Q: What are the target and the starting design, and how do they sit together?

Target, a T9SS C-terminal target domain-containing protein from Flavobacteriales: MFCRVDLSIYPNPVFEFLHVSVSNDVIGESYQIVNQLGQVVLTGKIDNKNLILDLANIEKGIYILEVQTVKKELFKIL

Starting nanobody: QVQLQESGGGLVQAGGSLRLSCAASGGTSSINLMGWFRQAPGKEREFVAASRWNGDSTYYADSVRGRFTISRDNAKNTVYLEMNSLKPEDTAVYYCAARTSPGYSLTDPSRYDFWGQGTQVTVSS

Predicted complex (target, then binder):
């Protein structure tokens, strides 16, 4: 039986504050946000099931949120 | 540098209301975001609400959404937390915090650079 790693984000598109919900399995792991050029623009540690990321200093565009490098969510910053 | 002073705590019956104030002084132009945290006995400090310093963006923890309102008065360099429909589980020391940089989790206390000393809120049943 495979352990499920749930990752969801909202809102999408997002203006400033991105809600990130994860399963308990990834608490303690790292996340990163990557732009369309493959550059990492934000990193951090997942310290509970719900994070609220402040994206105010990140340019508008399309990004990918990555957790454990195998779980990814595409989103757009307005 | 930035100094934060909370006020407005007290004892209130369940269902009641309180308004907390956090006055900021010293270097306030560097503030990016203000937050409220709380810590109940035996628990970890938890995020309550945040407001952009120079903007309209706000965010609330799920446990207080719809009951608490964060606001600010730019002329007084003061942030408020209006707490309505208070419950015994809202009993805690409430802390005002400020940070100078965006780009972090709102809920991570280690990302806040300046802290007030706290004000006690007690909600009796």
């Amino acid at each position: 039986m495979f352990c499920r790693v749930d990752l969801s984000i909202y809102p999408n598109p997002v203006f400033e504050f991105l809600h990130v919900s994860v399963s308990n399995d990834v608490i303690g792991e790292s996340y990163q946000i990557v732009n369309q050029l493959g550059q990492v623009v934000l990193t951090g540690k997942i310290d509970n099931k719900n994070l609220i990321l402040d994206l105010a200093n990140i340019e508008k565009g399309i990004y990918i949120l990555e957790v454990q490098t195998v779980k990814k969510e595409l989103f757009k910053i307005l | 540098q930035v100094q934060l002073q909370e006020s407005g705590g007290g004892l209130v019956q369940a269902g009641g209301s309180l308004r907390l104030s956090c006055a900021a002084s010293g270097g306030t132009s560097s503030i990016n975001l203000m937050g409220w945290f709380r810590q109940a006995p035996g628990k970890e400090r938890e995020f309550v609400a945040a407001s952009r310093w120079n903007g309209d963006s706000t965010y609330y923890a799920d446990s207080v959404r719809g009951r608490f309102t964060i606001s600010r008065d730019n002329a007084k360099n003061t942030v408020y937390l209006e707490m309505n429909s208070l419950k015994p589980e809202d009993t805690a020391v409430y802390y005002c915090a400020a940070r100078t940089s965006p780009g972090y989790s709102l809920t991570d206390p280690s990302r806040y650079d300046f802290w007030g000393q706290g004000t006690q809120v007690t909600v009796s049943s």

A: Structures and outcomes here are computed predictions, with no binding measurements behind them. Numbering is sequential along each chain, not by an antibody scheme.

The binder's Leu33, Arg52, Ser57, Tyr59 and Leu106 gather around target Phe17, and its Arg52 forms salt bridges with target Glu16 and Asp54. In CDR3, the backbones of Gly103, Tyr104 and Leu106 hydrogen-bond to the target strand carrying Ile52 and Asp54. This design is the first template, the running best on which substitutions are made and against which they are judged.

Q: What does Leu106Ile do in the binder's CDR3?

A: It is predicted to leave binding about the same, so the template stays. Isoleucine gives up contact with target Asp54 but keeps the hydrophobic packing on Phe17 and Ile52, and the backbone bond to Ile52.

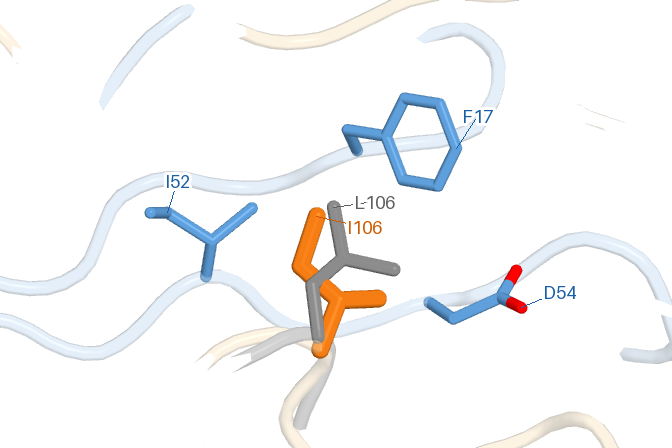
Leu106Ile beside target Phe17, Ile52 and Asp54, with the old side chain gray, the new one orange and target residues blue. Only one of the repeated predictions is pictured each time, with dashes for its possible hydrogen bonds; the description keeps to bonds found in a majority of the models.

Q: And Ser57Met with Ser105Ala?

A: The pair is expected to hurt, and no reliable pose emerges. Methionine lacks the hydroxyl of CDR2's Ser57, which hydrogen-bonds to target Glu16, while CDR3's Ser105 only grazes the target. The Glu16 bond may be the greater loss, but neither substitution is isolated.

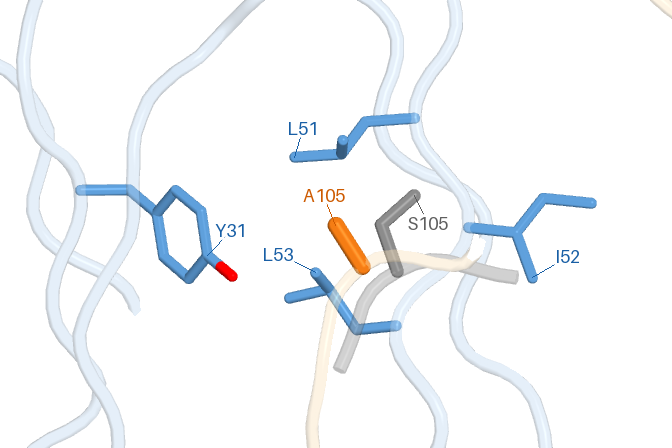
Ser105Ala near target Leu51, Ile52 and Leu53.

Q: What about Tyr59Asp in CDR2?

A: This design is predicted to bind far better and becomes the template. Like tyrosine, aspartate touches target Phe17 and Ile52 and hydrogen-bonds to His19, but it also packs against that histidine. The binder's framework Phe47 gains contact with target Ile52, while its Gly103 loses the backbone-to-backbone bond with target Asp54. A shorter side chain may let the surfaces settle closer.

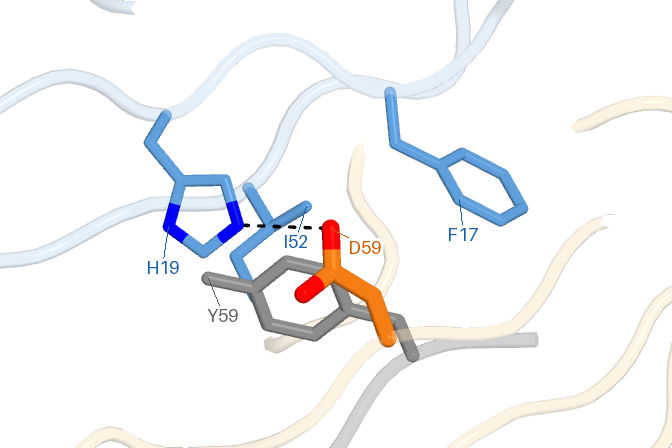
Tyr59Asp with target Phe17, His19 and Ile52.

Q: Next, Asp59Asn with Leu106Phe?

A: That is computed to be strongly unfavorable, with no dependable placement of the binder. One substitution removes the charge beside target His19, and the other adds a bulky ring by target Phe17 and Ile52. Either could be responsible.

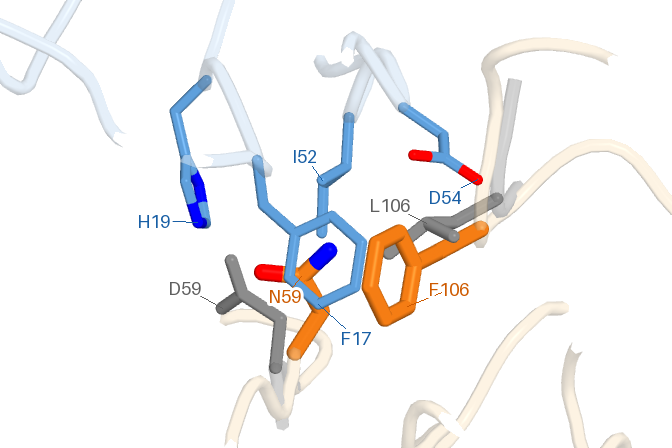
Asp59Asn and Leu106Phe laid onto the template's pose, by target Phe17, His19 and Ile52.

Q: How does Pro102Asn fare?

A: It is expected to make little difference and is not kept. The CDR3 proline rests on target Asn57, which asparagine only brushes, and the binder's Asp62 gains a hydrogen bond to target Tyr10. The proline's contact seems dispensable.

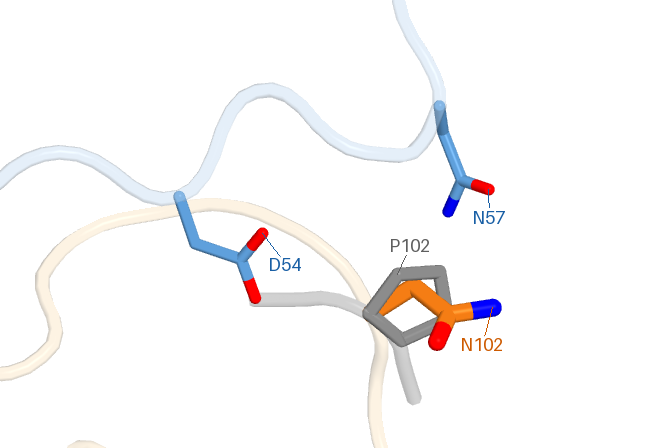
Pro102Asn near target Asp54 and Asn57.

Q: And Arg99Val with Leu106Asn?

A: Predicted binding is worse. Valine drops CDR3's salt bridge to target Asp54, although the binder's Arg111 supplies another. Asparagine keeps leucine's contacts but sets a polar amide against hydrophobic target Phe17 and Ile52, a plausible cost. The binder's Pro102 and Gly103 also lose contacts, so the cause is uncertain.

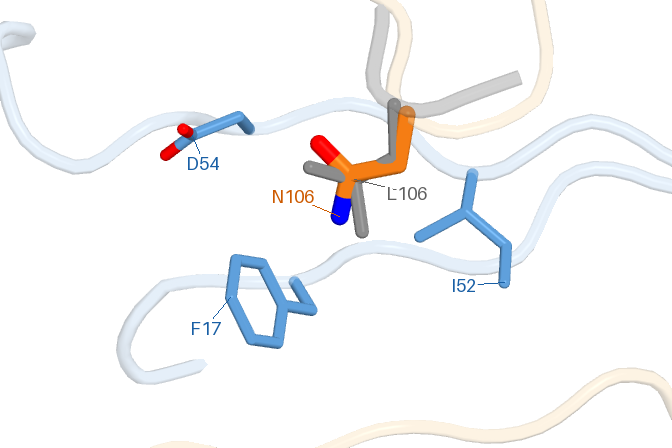
Leu106Asn with target Phe17, Ile52 and Asp54.

Q: What of Gly103Pro with Ser105Asn?

A: Together they are expected to hurt. Asn105 gains packing on target Leu51, but the hydrogen bond from Gly103's backbone to target Asp54 disappears. Proline has no backbone NH and restricts the loop, which may explain the result.

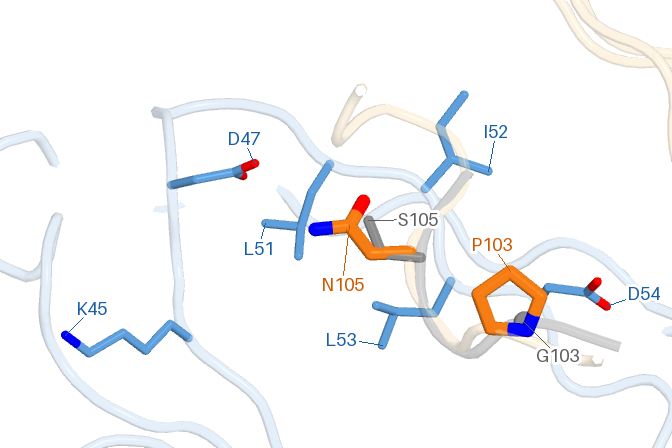
Gly103Pro and Ser105Asn along target Leu51, Ile52, Leu53 and Asp54.

Q: And Thr58Ser, Asp59Asn and Leu106Lys together?

A: This design is predicted to bind far worse, and its pose is uncertain. CDR2's Thr58 hardly meets the target, so suspicion falls on the altered partner for target His19 and on lysine's charge against target Phe17 and Ile52.

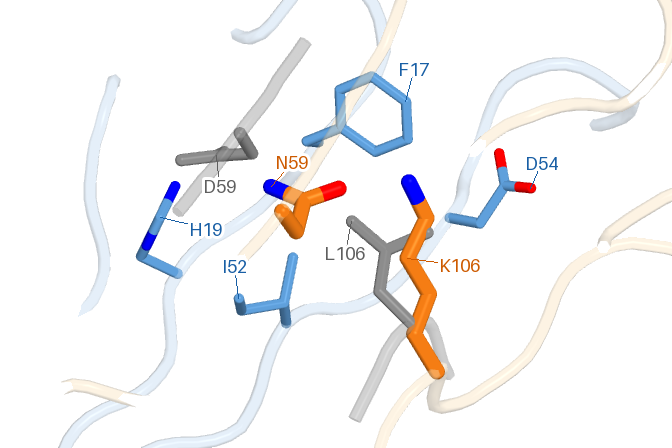
Leu106Lys and Asp59Asn by target Phe17, His19 and Ile52.

Q: What happens with Ser105Asn and Leu106Ile?

A: The pair is computed to be favorable and enters the template. Where serine only skims the target, Asn105 packs on its Leu51 and hydrogen-bonds to the backbone of its Ile52. Ile106 preserves leucine's contacts, though Gly103 loses its bond to target Asp54. Since Leu106Ile alone is neutral in the starting design, asparagine is the likelier contributor.

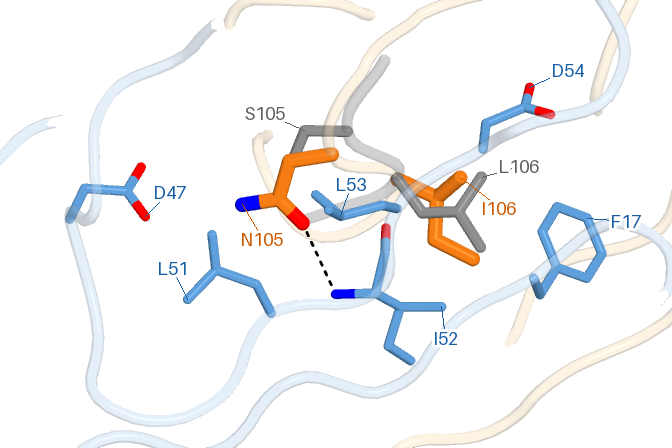
Ser105Asn and Leu106Ile with target Phe17, Leu51 and Ile52.

Q: Then Asn54Arg, Asp59Thr and Arg99Ile?

A: These are expected to help, giving a new template. Binder position 54, in CDR2, makes no stable contact before or after. Thr59 keeps the hydrogen bond to target His19 and the packing on Phe17 and Ile52, while Ile99 gives up the salt bridge to target Asp54.

CDR3's contacts shift too. Tyr104 gains target Ile58, and Thr107 takes over from Asn105 in touching target Leu51 and bonding to the Ile52 backbone. No single substitution can be given the credit.

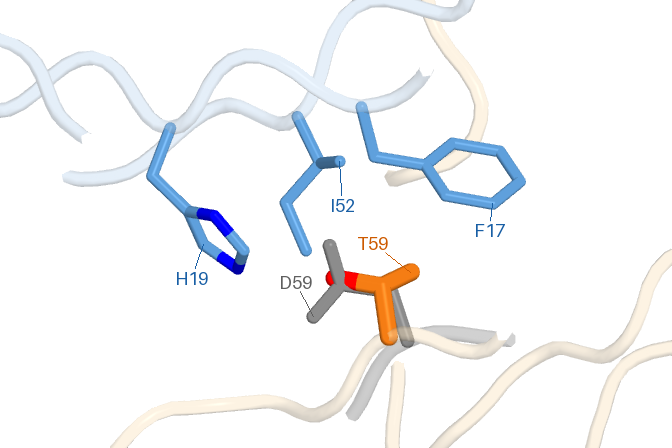
Asp59Thr with target Phe17, His19 and Ile52.

Q: What does Ile106Phe do?

A: It is computed to be strongly unfavorable. The ring adds contact with target Leu53 and Asp54, yet the backbone bond to target Ile52 is lost, as are Thr107's bond to that residue and its packing on target Leu51. The bulk probably pries CDR3 off the strand.

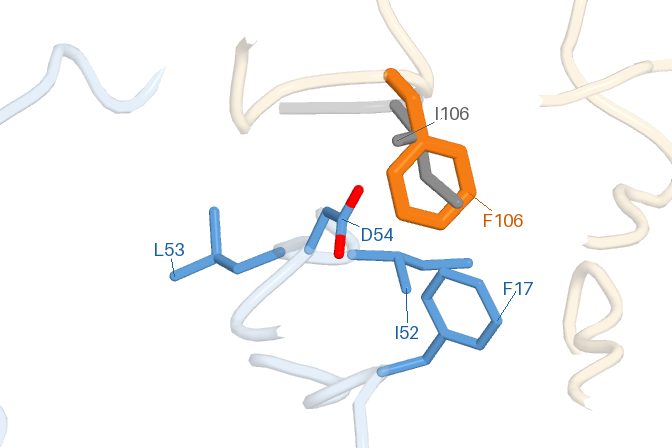
Ile106Phe among target Phe17, Ile52, Leu53 and Asp54.

Q: And Thr59Tyr with Ile106Asn?

A: Binding is predicted to be far worse, with no trustworthy pose. The pair restores a large ring by target His19 and puts a polar group against target Phe17 and Ile52. Both may contribute.

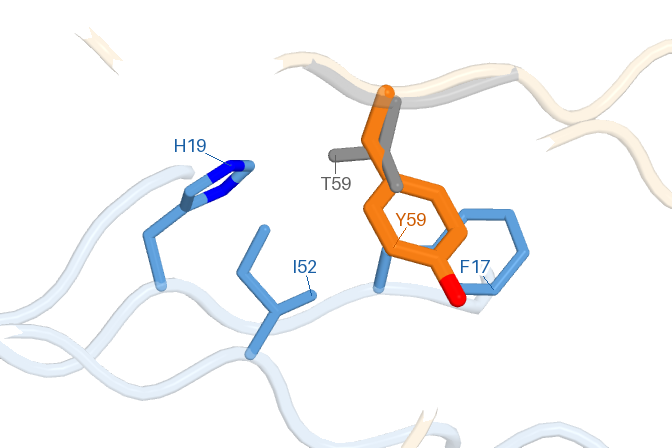
Thr59Tyr laid onto the template's pose, by target Phe17, His19 and Ile52.

Q: How about Arg52Lys in CDR2?

A: It is expected to hurt. Lysine still lies on target Phe17 and pairs with Asp54, but loses the salt bridge to Glu16. Arginine's broad guanidinium group can apparently span both acids, where lysine's single amine serves only one.

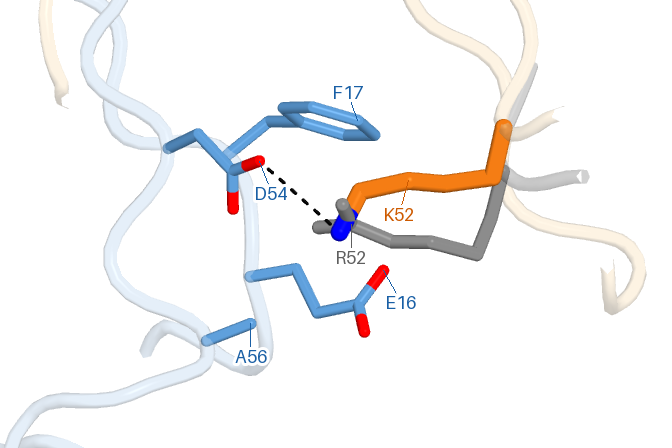
Arg52Lys with target Glu16, Phe17 and Asp54.

Q: And Arg52Lys with Thr58Gln?

A: This is also computed to be unfavorable. The bridge to target Glu16 is again missing, and glutamine, like threonine, only grazes target Phe17, offering no evident compensation.

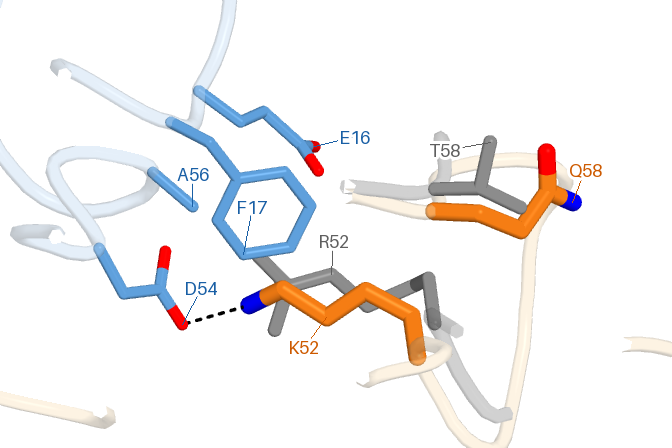
Arg52Lys and Thr58Gln near target Glu16, Phe17 and Asp54.

Q: What about Thr59Tyr, Tyr104Arg and Asn105Thr?

A: The design is predicted to bind far worse and cannot be placed with confidence. In the template, Tyr104 lies against hydrophobic target Leu42 and Ile58, and Asn105 hydrogen-bonds to target Asp47. A charge at 104, a shorter side chain at 105 and bulk at 59 could each interfere.

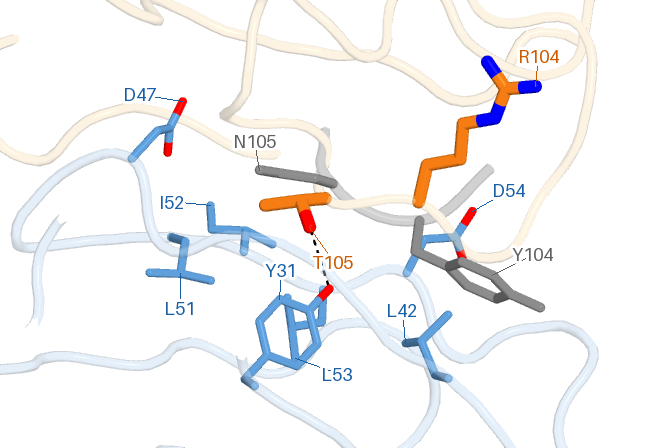
Tyr104Arg and Asn105Thr near target Leu42, Asp47 and Leu53.

Q: And Arg52Lys with Ile106Val?

A: They are expected to hurt greatly, more than Arg52Lys alone. Beyond the lost bridge to target Glu16, the contacts do not explain this, since valine keeps isoleucine's partners. Being smaller, it may fill the space by target Phe17 and Ile52 less well.

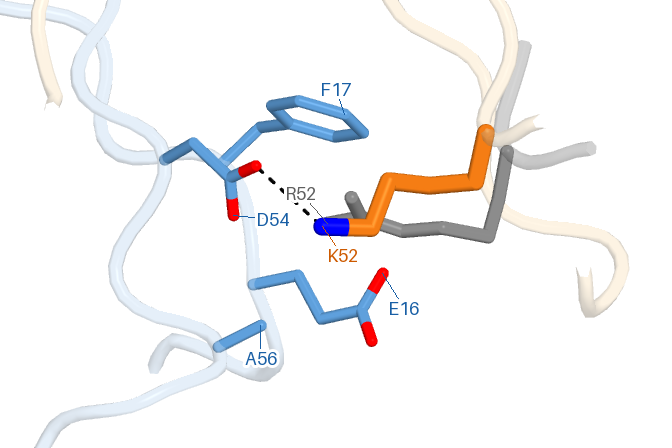
Arg52Lys beside target Glu16, Phe17 and Asp54.

Q: What of Ser57Lys, Thr59Tyr and Tyr104Glu?

A: The combination is computed to be strongly unfavorable, leaving the pose unresolved. It removes the hydroxyl bonded to target Glu16, enlarges binder position 59, and brings an acid near target Leu42, Ile58 and the like-charged Asp54. Their effects cannot be separated.

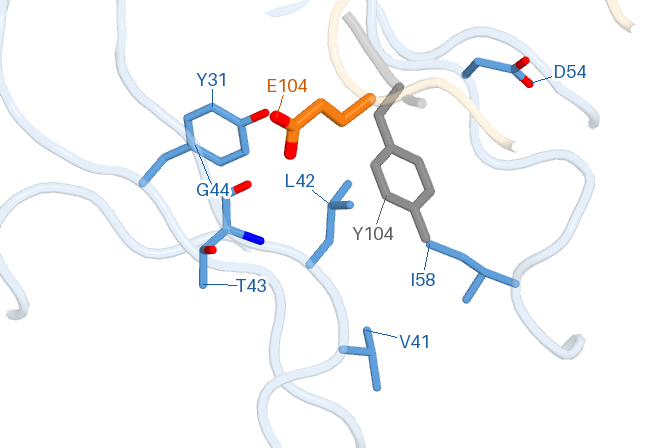
Tyr104Glu near target Leu42, Asp54 and Ile58.

Q: And Thr59Trp?

A: It is predicted to bind far worse, with no credible pose. Threonine fits against target Phe17 and Ile52 while bonding to His19, and the indole is probably too large for that space.

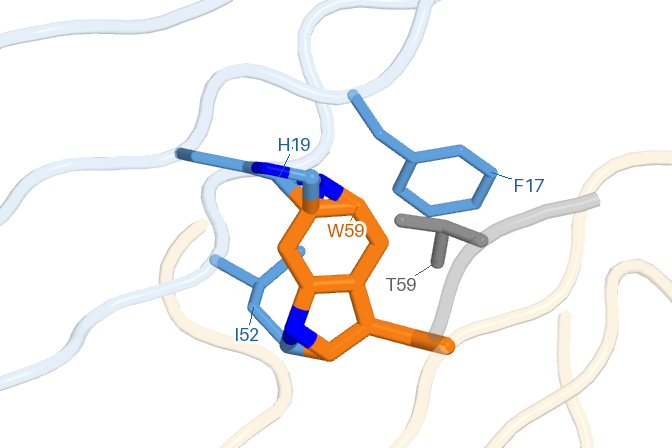
Thr59Trp by target Phe17, His19 and Ile52.

Q: Which design is best overall?

A: The one carrying Asn54Arg, Tyr59Thr, Arg99Ile, Ser105Asn and Leu106Ile. It is predicted to bind far better than the start, with a confidently modelled interface.

Final sequence: QVQLQESGGGLVQAGGSLRLSCAASGGTSSINLMGWFRQAPGKEREFVAASRWRGDSTTYADSVRGRFTISRDNAKNTVYLEMNSLKPEDTAVYYCAAITSPGYNITDPSRYDFWGQGTQVTVSS

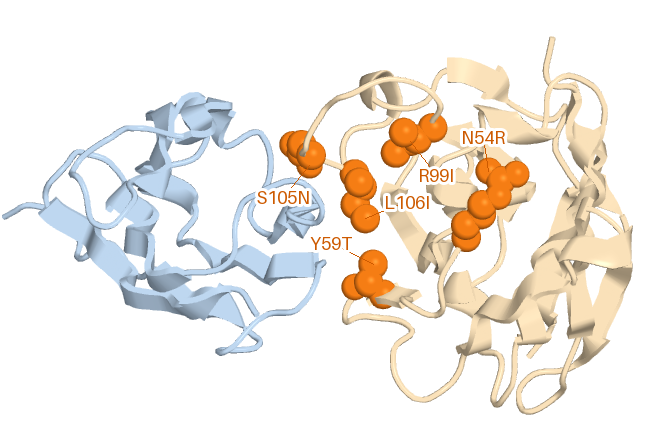
The final complex, with the target pale blue, the binder pale orange and side chains that differ from the start as orange spheres.

Q: What does this target want from a binder?

A: The predictions favor covering target Phe17 and Ile52 while pairing CDR3's backbone with target Ile52 and Asp54. On the binder, they favor leucine or isoleucine at 106, arginine at 52 to bridge target Glu16 and Asp54, and compact aspartate or threonine at 59 to bond with target His19. They also support keeping Ser57, Tyr104 and Asn105, though those are only varied in combinations.

They disfavor large rings at 59 or 106 and lysine at 52. With less certainty, they argue against asparagine at 59, proline at 103, charges at 104, and smaller or polar side chains at 106.